Interviewer: The target is a putative DNA-binding phage-related protein from Providencia.

Target sequence: MKNDDLALVSLADLKAELLQDNEVQQRYLELQVRKALIYDLKSARIAKKLTQSQVADRMHTQKQNVSRLEQGEFDPKLGTLLKYAEAVGGRITVDFSQK

Starting antibody Fv, numbered sequentially along each chain: VH: QVQLVQSGAEVKKPGASVKVSCKASGYTFTGTDMNWMRQAPGQGLEWMGWIKRYYGSSTYADKFQGRVTFTLDTSISTAYMELSRLRSDDTAVYYCARVAIDDDTFRVYWGQGTLVTVSS VL: DVVMTQSPLSLPVTLGQPASISCRSSQSLGRPDDPIALHWYLQKPGQSPQLLIYLVSNRASGVPDRFSGSGSGTDFTLKISRVEAEDVGVYYCMQDDLGLWTFGQGTKLEIK

In silico complex, binder last:
């Protein structure tokens, strides 16, 4: 208990403290949008029963590039996202409807 | 390695509800959805529906629409299936399952099953 | 609304002999660009179902090569070239196009 007082903050409490900073809040929101997009792309691949290798072939790239993209740990180039979307039968578009 | 561990057997009376849990354990969580199935004694497998892990939206098979609800608690990697207004013909083993397709590997992980017995 | 129909529903087989199970879908499975989402499961007594064959003809990890799958359109077949004692159980075909799962009725394989 005492040994852990400085090292232990609940994840929720730490998140709330960090999100009070406007710049941190903006980066967090960007990360969540990216993760949602990656999830949707991976979900489409799985719905079509495609392997990472098959998507890579359609994208004219190596399997490990698809694997890294799906891990969601880096900010991918837009061109890469567009190629992935096309490989799984989709499109990425910009929605201007406000709500 | 990924495992799906379900809650223990339950005995219920007609008219009650049951909530079965399915906890994902392991370091790599692949797949995007959790599927639910059941199997009555001596009968075949019956798909009940699925829930999208990230969004929590569900699709229910027509037979169960209105009686079943799927939920997620992503903080503990656990999916739930709740079936209400139980009847004796809801006696079955209930399963959760998840599809994972990566690295040229197609896998389906199944929970061990949860026996739900409905009797008066 | 896809219905999967298996035949036979009961399959007694002499040890060492071949076995064949048919699965018919109510609609043609597959699209030109995508793999056909037709799979076979084996449920051994007292166990959860196990993936045996995926996408028509691919053996899951650890599945012996005496198991093979084939088919297209509405007609699919699982074959066992030589039945062994460990093959006893119920075999299900299943399709999961667009995330909707539909199982056949099951074929119970028993040793005579």

Designer: All structures and binding effects discussed here are computed predictions rather than measurements.

Interviewer: The first design is heavy T30D, at a CDR-H1 threonine that only grazes target K42. What happens?

Designer: It is level with the start by the score, so the start remains the parent sequence. An aspartate might pair with the lysine, but the variant has no reliable modelled pose to show whether it does.

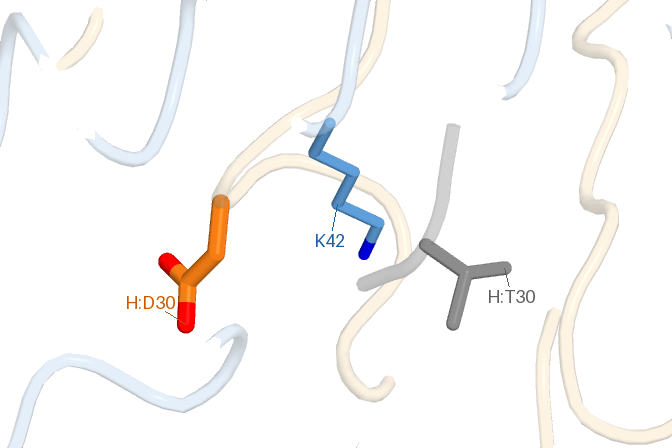
Heavy T30D overlaid on the parent's pose near target K42, with the old side chain gray, the new one orange and the target's residues blue. These views use one predicted model apiece and draw its polar contacts as dashes; the description keeps to bonds found in a majority of the models.

Interviewer: What about heavy T32D? This threonine makes a backbone hydrogen bond to target Y39 and rests against target Y39, K42, S43 and I46.

Designer: Predicted affinity is essentially unchanged, and the substitution is not kept. The aspartate's placement is uncertain, so the contacts cannot explain why a charge is tolerated here.

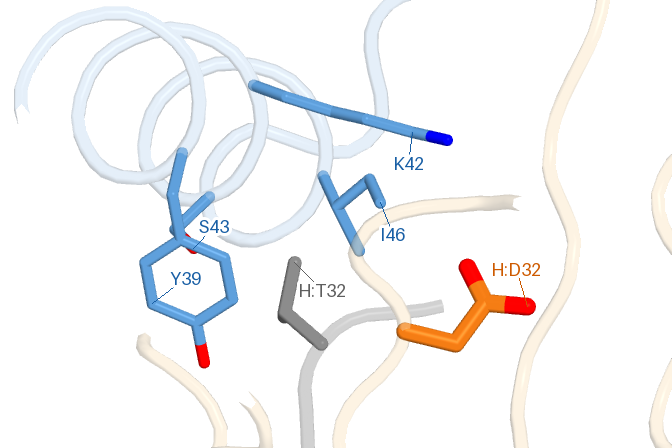
Heavy T32D with target Y39, K42, S43 and I46.

Interviewer: Next is heavy D103M + light D96A. The heavy aspartate forms a salt bridge with target K63, and the light one has a salt bridge and a backbone hydrogen bond to target K49.

Designer: That design is inferior by the score and is set aside. No dependable pose emerges, but neither methionine nor alanine can form a salt bridge. Lost charge pairing is a plausible cause, though I cannot divide the cost between the two.

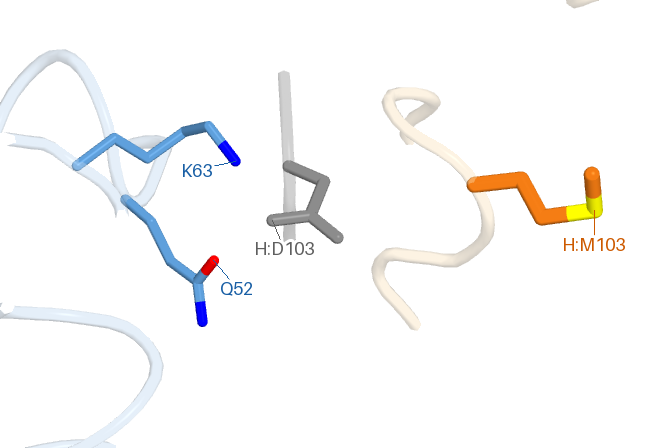
Heavy D103M overlaid on the parent's pose, with target Q52 and K63.

Interviewer: And heavy T30W + light P35Y? The threonine brushes target K42, while the proline, in CDR-L1, lies against target K49 and L50.

Designer: Together they are expected to reduce affinity, so the parent sequence stands. Both introduce large aromatic rings that may be hard to accommodate, but the binding geometry is unresolved and this pair cannot tell us which matters.

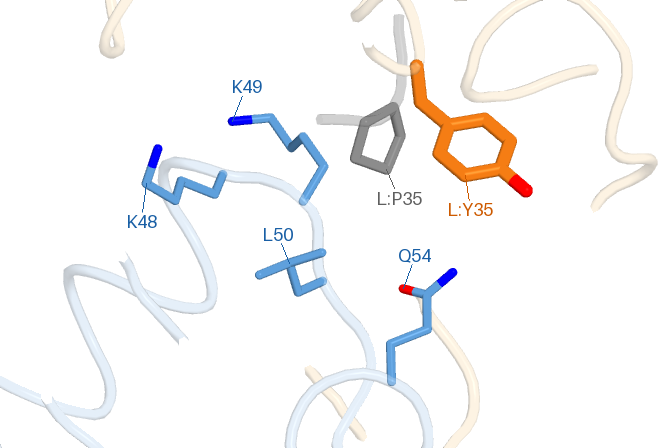
Light P35Y overlaid on the parent's pose, with target K48, K49, L50 and Q54.

Interviewer: How does heavy Y54F + light D33G fare? The CDR-H2 tyrosine covers K35, A36 and Y39 on a target helix, with a backbone hydrogen bond to that Y39. The aspartate has a backbone hydrogen bond to target R58.

Designer: It is superior by the score and becomes the parent sequence. Phenylalanine covers the same residues without the hydrogen bond, and glycine keeps the bond to target R58. Elsewhere, heavy D103 gains packing against target K63, while heavy D104 loses a hydrogen bond to target T51. Apparently neither the hydroxyl nor the carboxylate removed is essential, but either substitution could account for the gain.

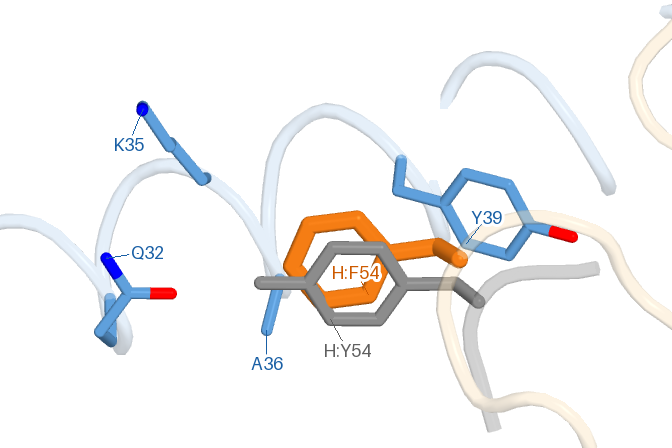
Heavy Y54F with target Q32, K35, A36 and Y39.

Interviewer: Light D34Y replaces a CDR-L1 aspartate that leans on target K48 and forms a salt bridge with it. What is the result?

Designer: The tyrosine is expected to enhance affinity, and it is carried forward. It contacts target K48, L50 and R58 and hydrogen bonds to the backbone of target G89, although light D96 loses packing against target K49. I infer that a broad ring spanning the leucine and the long basic side chains is worth more here than the salt bridge.

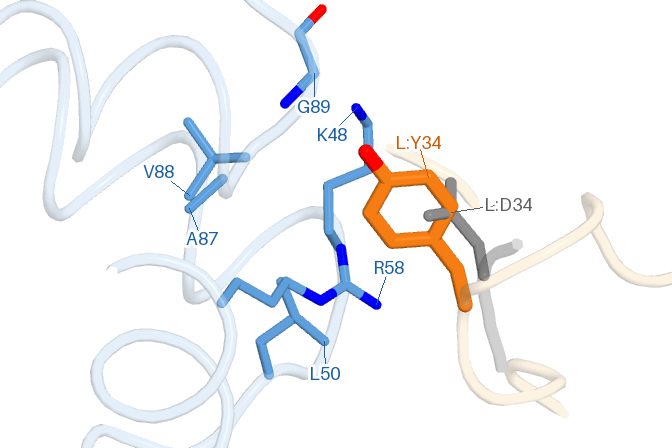
Light D34Y with target K48, L50, R58, A87, V88 and G89.

Interviewer: Then comes heavy T30S + light Y34V. The threonine now just reaches target D4, and the tyrosine has the contacts you described.

Designer: By the score, this design is far inferior, and neither substitution is kept. Its pose is uncertain. Valine lacks the tyrosine's reach and hydroxyl, which makes it my suspect, but the serine may contribute too.

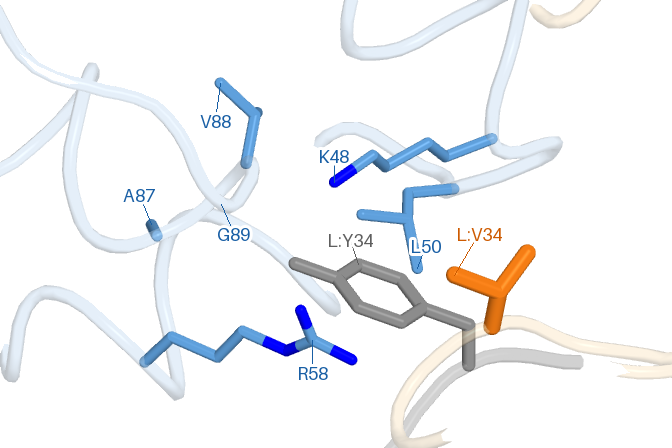
Light Y34V with target K48, L50, R58, A87, V88 and G89.

Interviewer: What does heavy G31S do? That CDR-H1 glycine has no consistent contact with the target.

Designer: It leaves predicted affinity about where it was, so glycine stays. The serine only skims target I46, probably too lightly to matter.

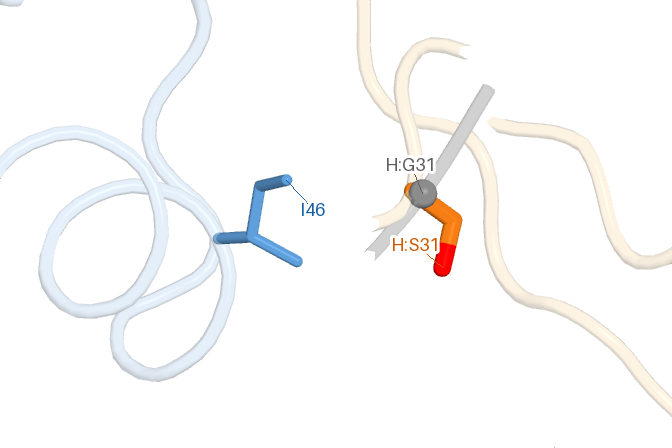
Heavy G31S with target I46.

Interviewer: In CDR-H2, heavy R53T changes an arginine that makes a backbone hydrogen bond to target Y39. How does it compare?

Designer: It is far superior by the score and becomes the new parent sequence. Threonine keeps that bond, and heavy V99 now packs against target I46. The smaller, neutral side chain may let the loops settle better, but these contact changes do not fully explain so large a gain.

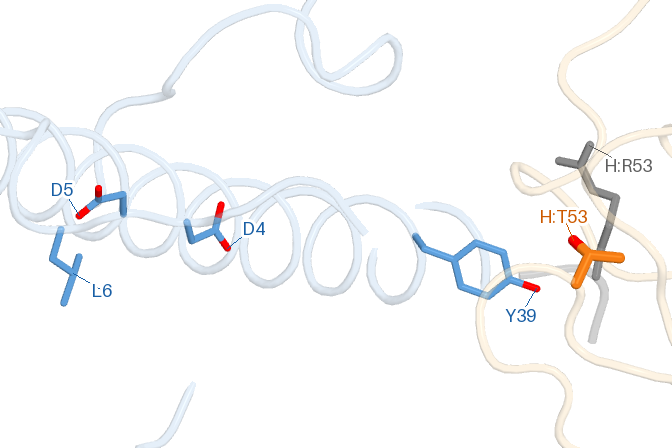
Heavy R53T with target D4, D5, L6 and Y39.

Interviewer: Consider heavy F106Y + light L38I. The CDR-H3 phenylalanine makes glancing contact with target K49, and the leucine has no persistent target contact.

Designer: The score is comparable, and the parent sequence is retained. The tyrosine and light D96 both pack against target K49, while the isoleucine still finds no steady partner. Heavy D103 loses its salt bridge with target K63, so gains and losses may cancel.

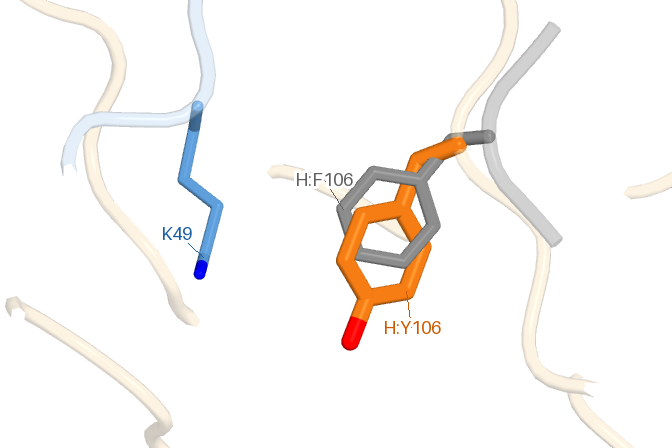
Heavy F106Y with target K49.

Interviewer: What follows from heavy F54A, where the phenylalanine lies across target K35, A36 and Y39?

Designer: It is expected to reduce affinity, so phenylalanine stays. Alanine reaches only target Y39. Heavy D33 gains hydrogen bonds to target Y39 and S43, but light R31 comes close to the like charge of target K48. The helix seems to favor an aromatic ring here, since both tyrosine and phenylalanine span a surface that a methyl group cannot.

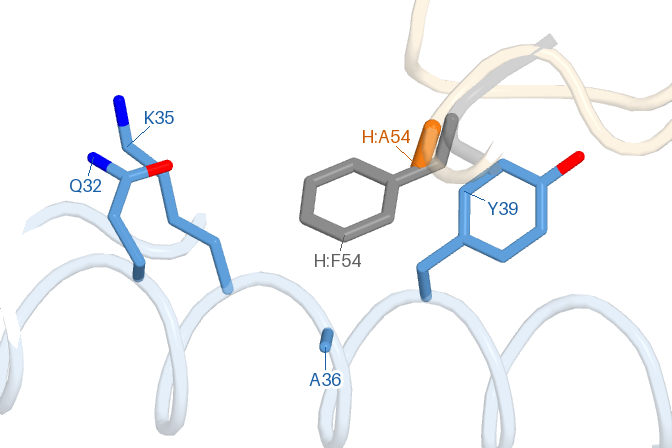
Heavy F54A with target Q32, K35, A36 and Y39.

Interviewer: And light Y34D + light L98D? In the current parent sequence, the tyrosine sits against target K48 and L50, and the CDR-L3 leucine grazes target A47.

Designer: The pair is inferior by the score and is dropped. Light D34 regains the salt bridge with target K48 but lacks the ring's packing, and light D98 makes no consistent contact. Heavy V99 loses its packing with target I46, and heavy D104 loses both packing with target T51 and a hydrogen bond to the backbone of target S53. This agrees with the earlier preference for tyrosine, though the second substitution may share the cost.

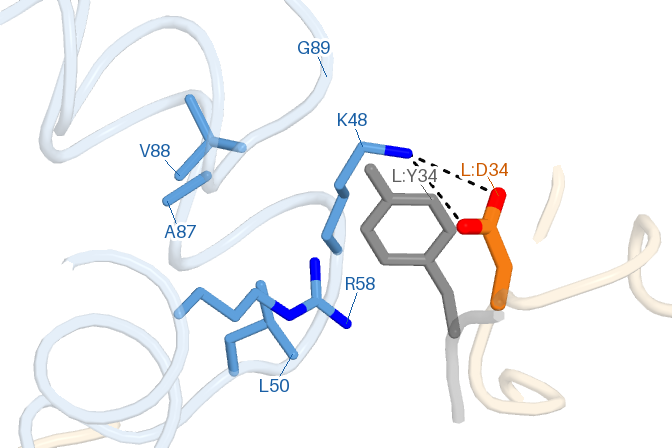
Light Y34D with target K48, L50, R58, A87, V88 and G89.

Interviewer: What about light P35Y by itself? The proline now rests against target K49.

Designer: It is expected to reduce affinity sharply, and proline is retained. Tyrosine still touches target K49 and adds a hydrogen bond to target Q54, and light D96 gains packing with target K49. However, heavy V99 and D104 lose the same contacts as in the previous design. Replacing the rigid proline may alter how the whole antibody sits, outweighing a new local bond.

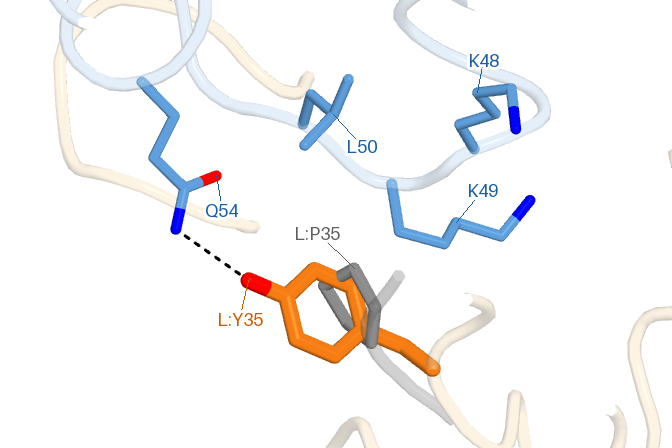
Light P35Y with target K48, K49, L50 and Q54.

Interviewer: Next is heavy D33G + light D96L. The heavy aspartate hydrogen bonds to target Y39, and the light one forms the salt bridge with target K49.

Designer: This design is far inferior by the score, leaving the parent sequence in place. There is no trustworthy pose, but both carboxylates are gone, and presumably their interactions too. Both designs that replace light D96 fall behind, which suggests that its charge matters, although neither isolates it.

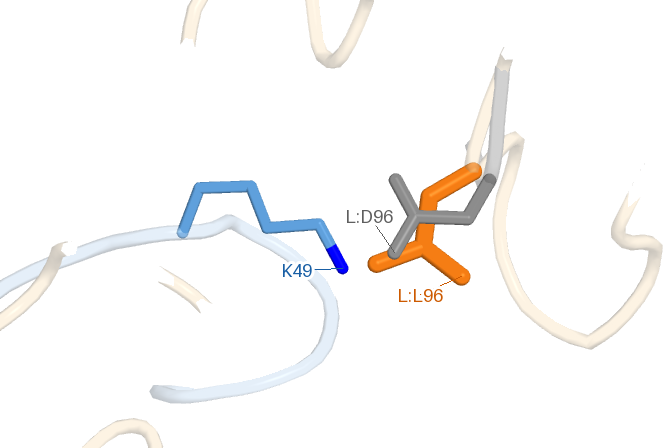
Light D96L overlaid on the parent's pose, with target K49.

Interviewer: Heavy D102W changes a CDR-H3 aspartate that lightly touches target K42 and R45. What is predicted?

Designer: A large reduction in affinity is expected, so aspartate stays. Tryptophan finds no stable target contact. Heavy I101 shifts from target K49 and T51 to target K42, heavy F106 picks up target I46 and L50, and heavy D103 loses its salt bridge with target K63. The bulky ring probably rearranges the loop, and losing a negative charge near two basic residues may also hurt.

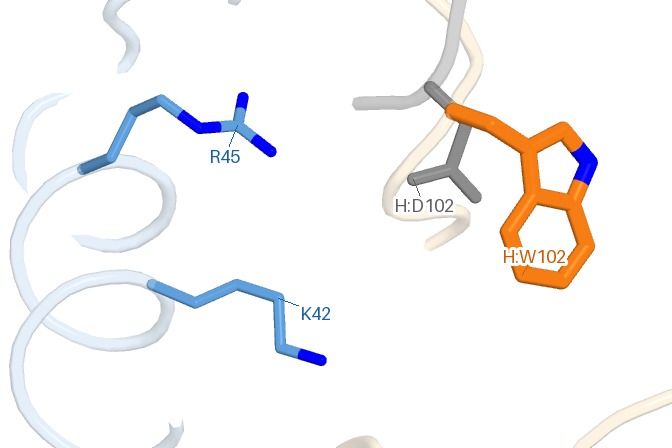
Heavy D102W with target K42 and R45.

Interviewer: How about light P35D, again at the proline that lies against target K49?

Designer: It is inferior by the score and is not adopted. Aspartate gives up that packing and only brushes target Q54. With both an aromatic and an acidic replacement falling short, proline's compact shape and backbone constraint are likely what suit this position.

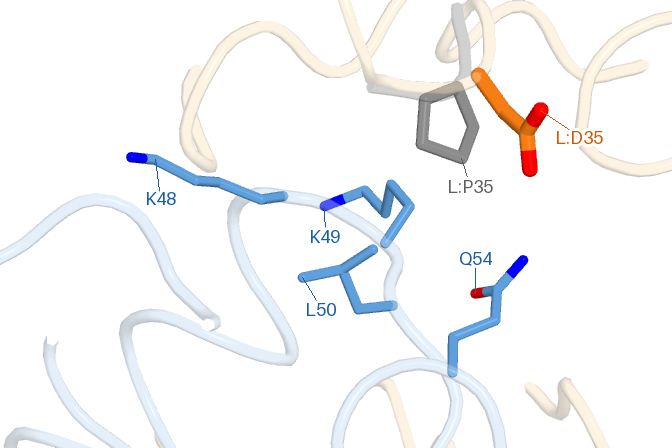
Light P35D with target K48, K49, L50 and Q54.

Interviewer: Which design is best overall?

Designer: The one carrying heavy R53T + heavy Y54F + light D33G + light D34Y. It is far superior to the start by the score, and its interface is predicted with moderate confidence.

Its sequence is: VH: QVQLVQSGAEVKKPGASVKVSCKASGYTFTGTDMNWMRQAPGQGLEWMGWIKTFYGSSTYADKFQGRVTFTLDTSISTAYMELSRLRSDDTAVYYCARVAIDDDTFRVYWGQGTLVTVSS VL: DVVMTQSPLSLPVTLGQPASISCRSSQSLGRPGYPIALHWYLQKPGQSPQLLIYLVSNRASGVPDRFSGSGSGTDFTLKISRVEAEDVGVYYCMQDDLGLWTFGQGTKLEIK

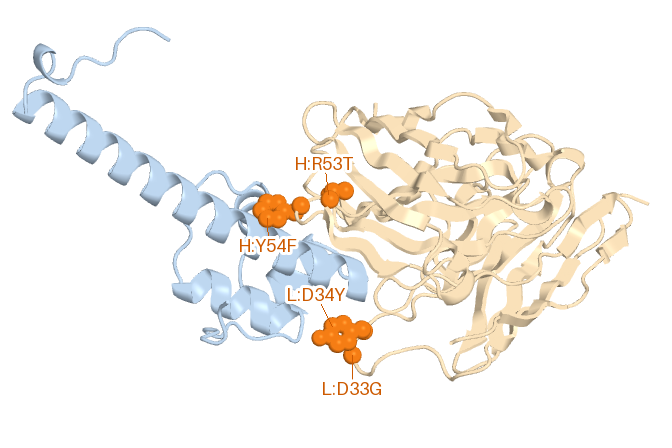
The whole final complex, with the target pale blue, the binder pale orange and side chains that differ from the start as orange spheres.

Interviewer: So what does this target want from a binder?

Designer: The predictions favor aromatic coverage at two sites. Heavy F54 and Y55 lie along the helix around target Y39, with heavy Y55 also hydrogen bonding to target D40, while light Y34 covers target K48 and L50. At heavy position 53, threonine is strongly preferred to arginine, though both make the backbone bond.

Nonpolar side chains supply further packing: heavy V99 and I101 meet target I46, and light P35, A37 and L55 gather around target K49. The predictions also favor keeping the aspartates that pair light D96 with target K49, heavy D103 with target K63 and heavy D33 with target Y39, although that evidence comes from paired substitutions. Heavy D104 adds hydrogen bonds to target Q52 and S53.

They disfavor trimming heavy F54 to alanine, replacing light P35 and putting tryptophan in place of heavy D102, while single substitutions at heavy positions 30 to 32 offer little. A nearby target lysine does not always call for an acid: at light position 34, tyrosine's packing is expected to give more affinity than aspartate's salt bridge.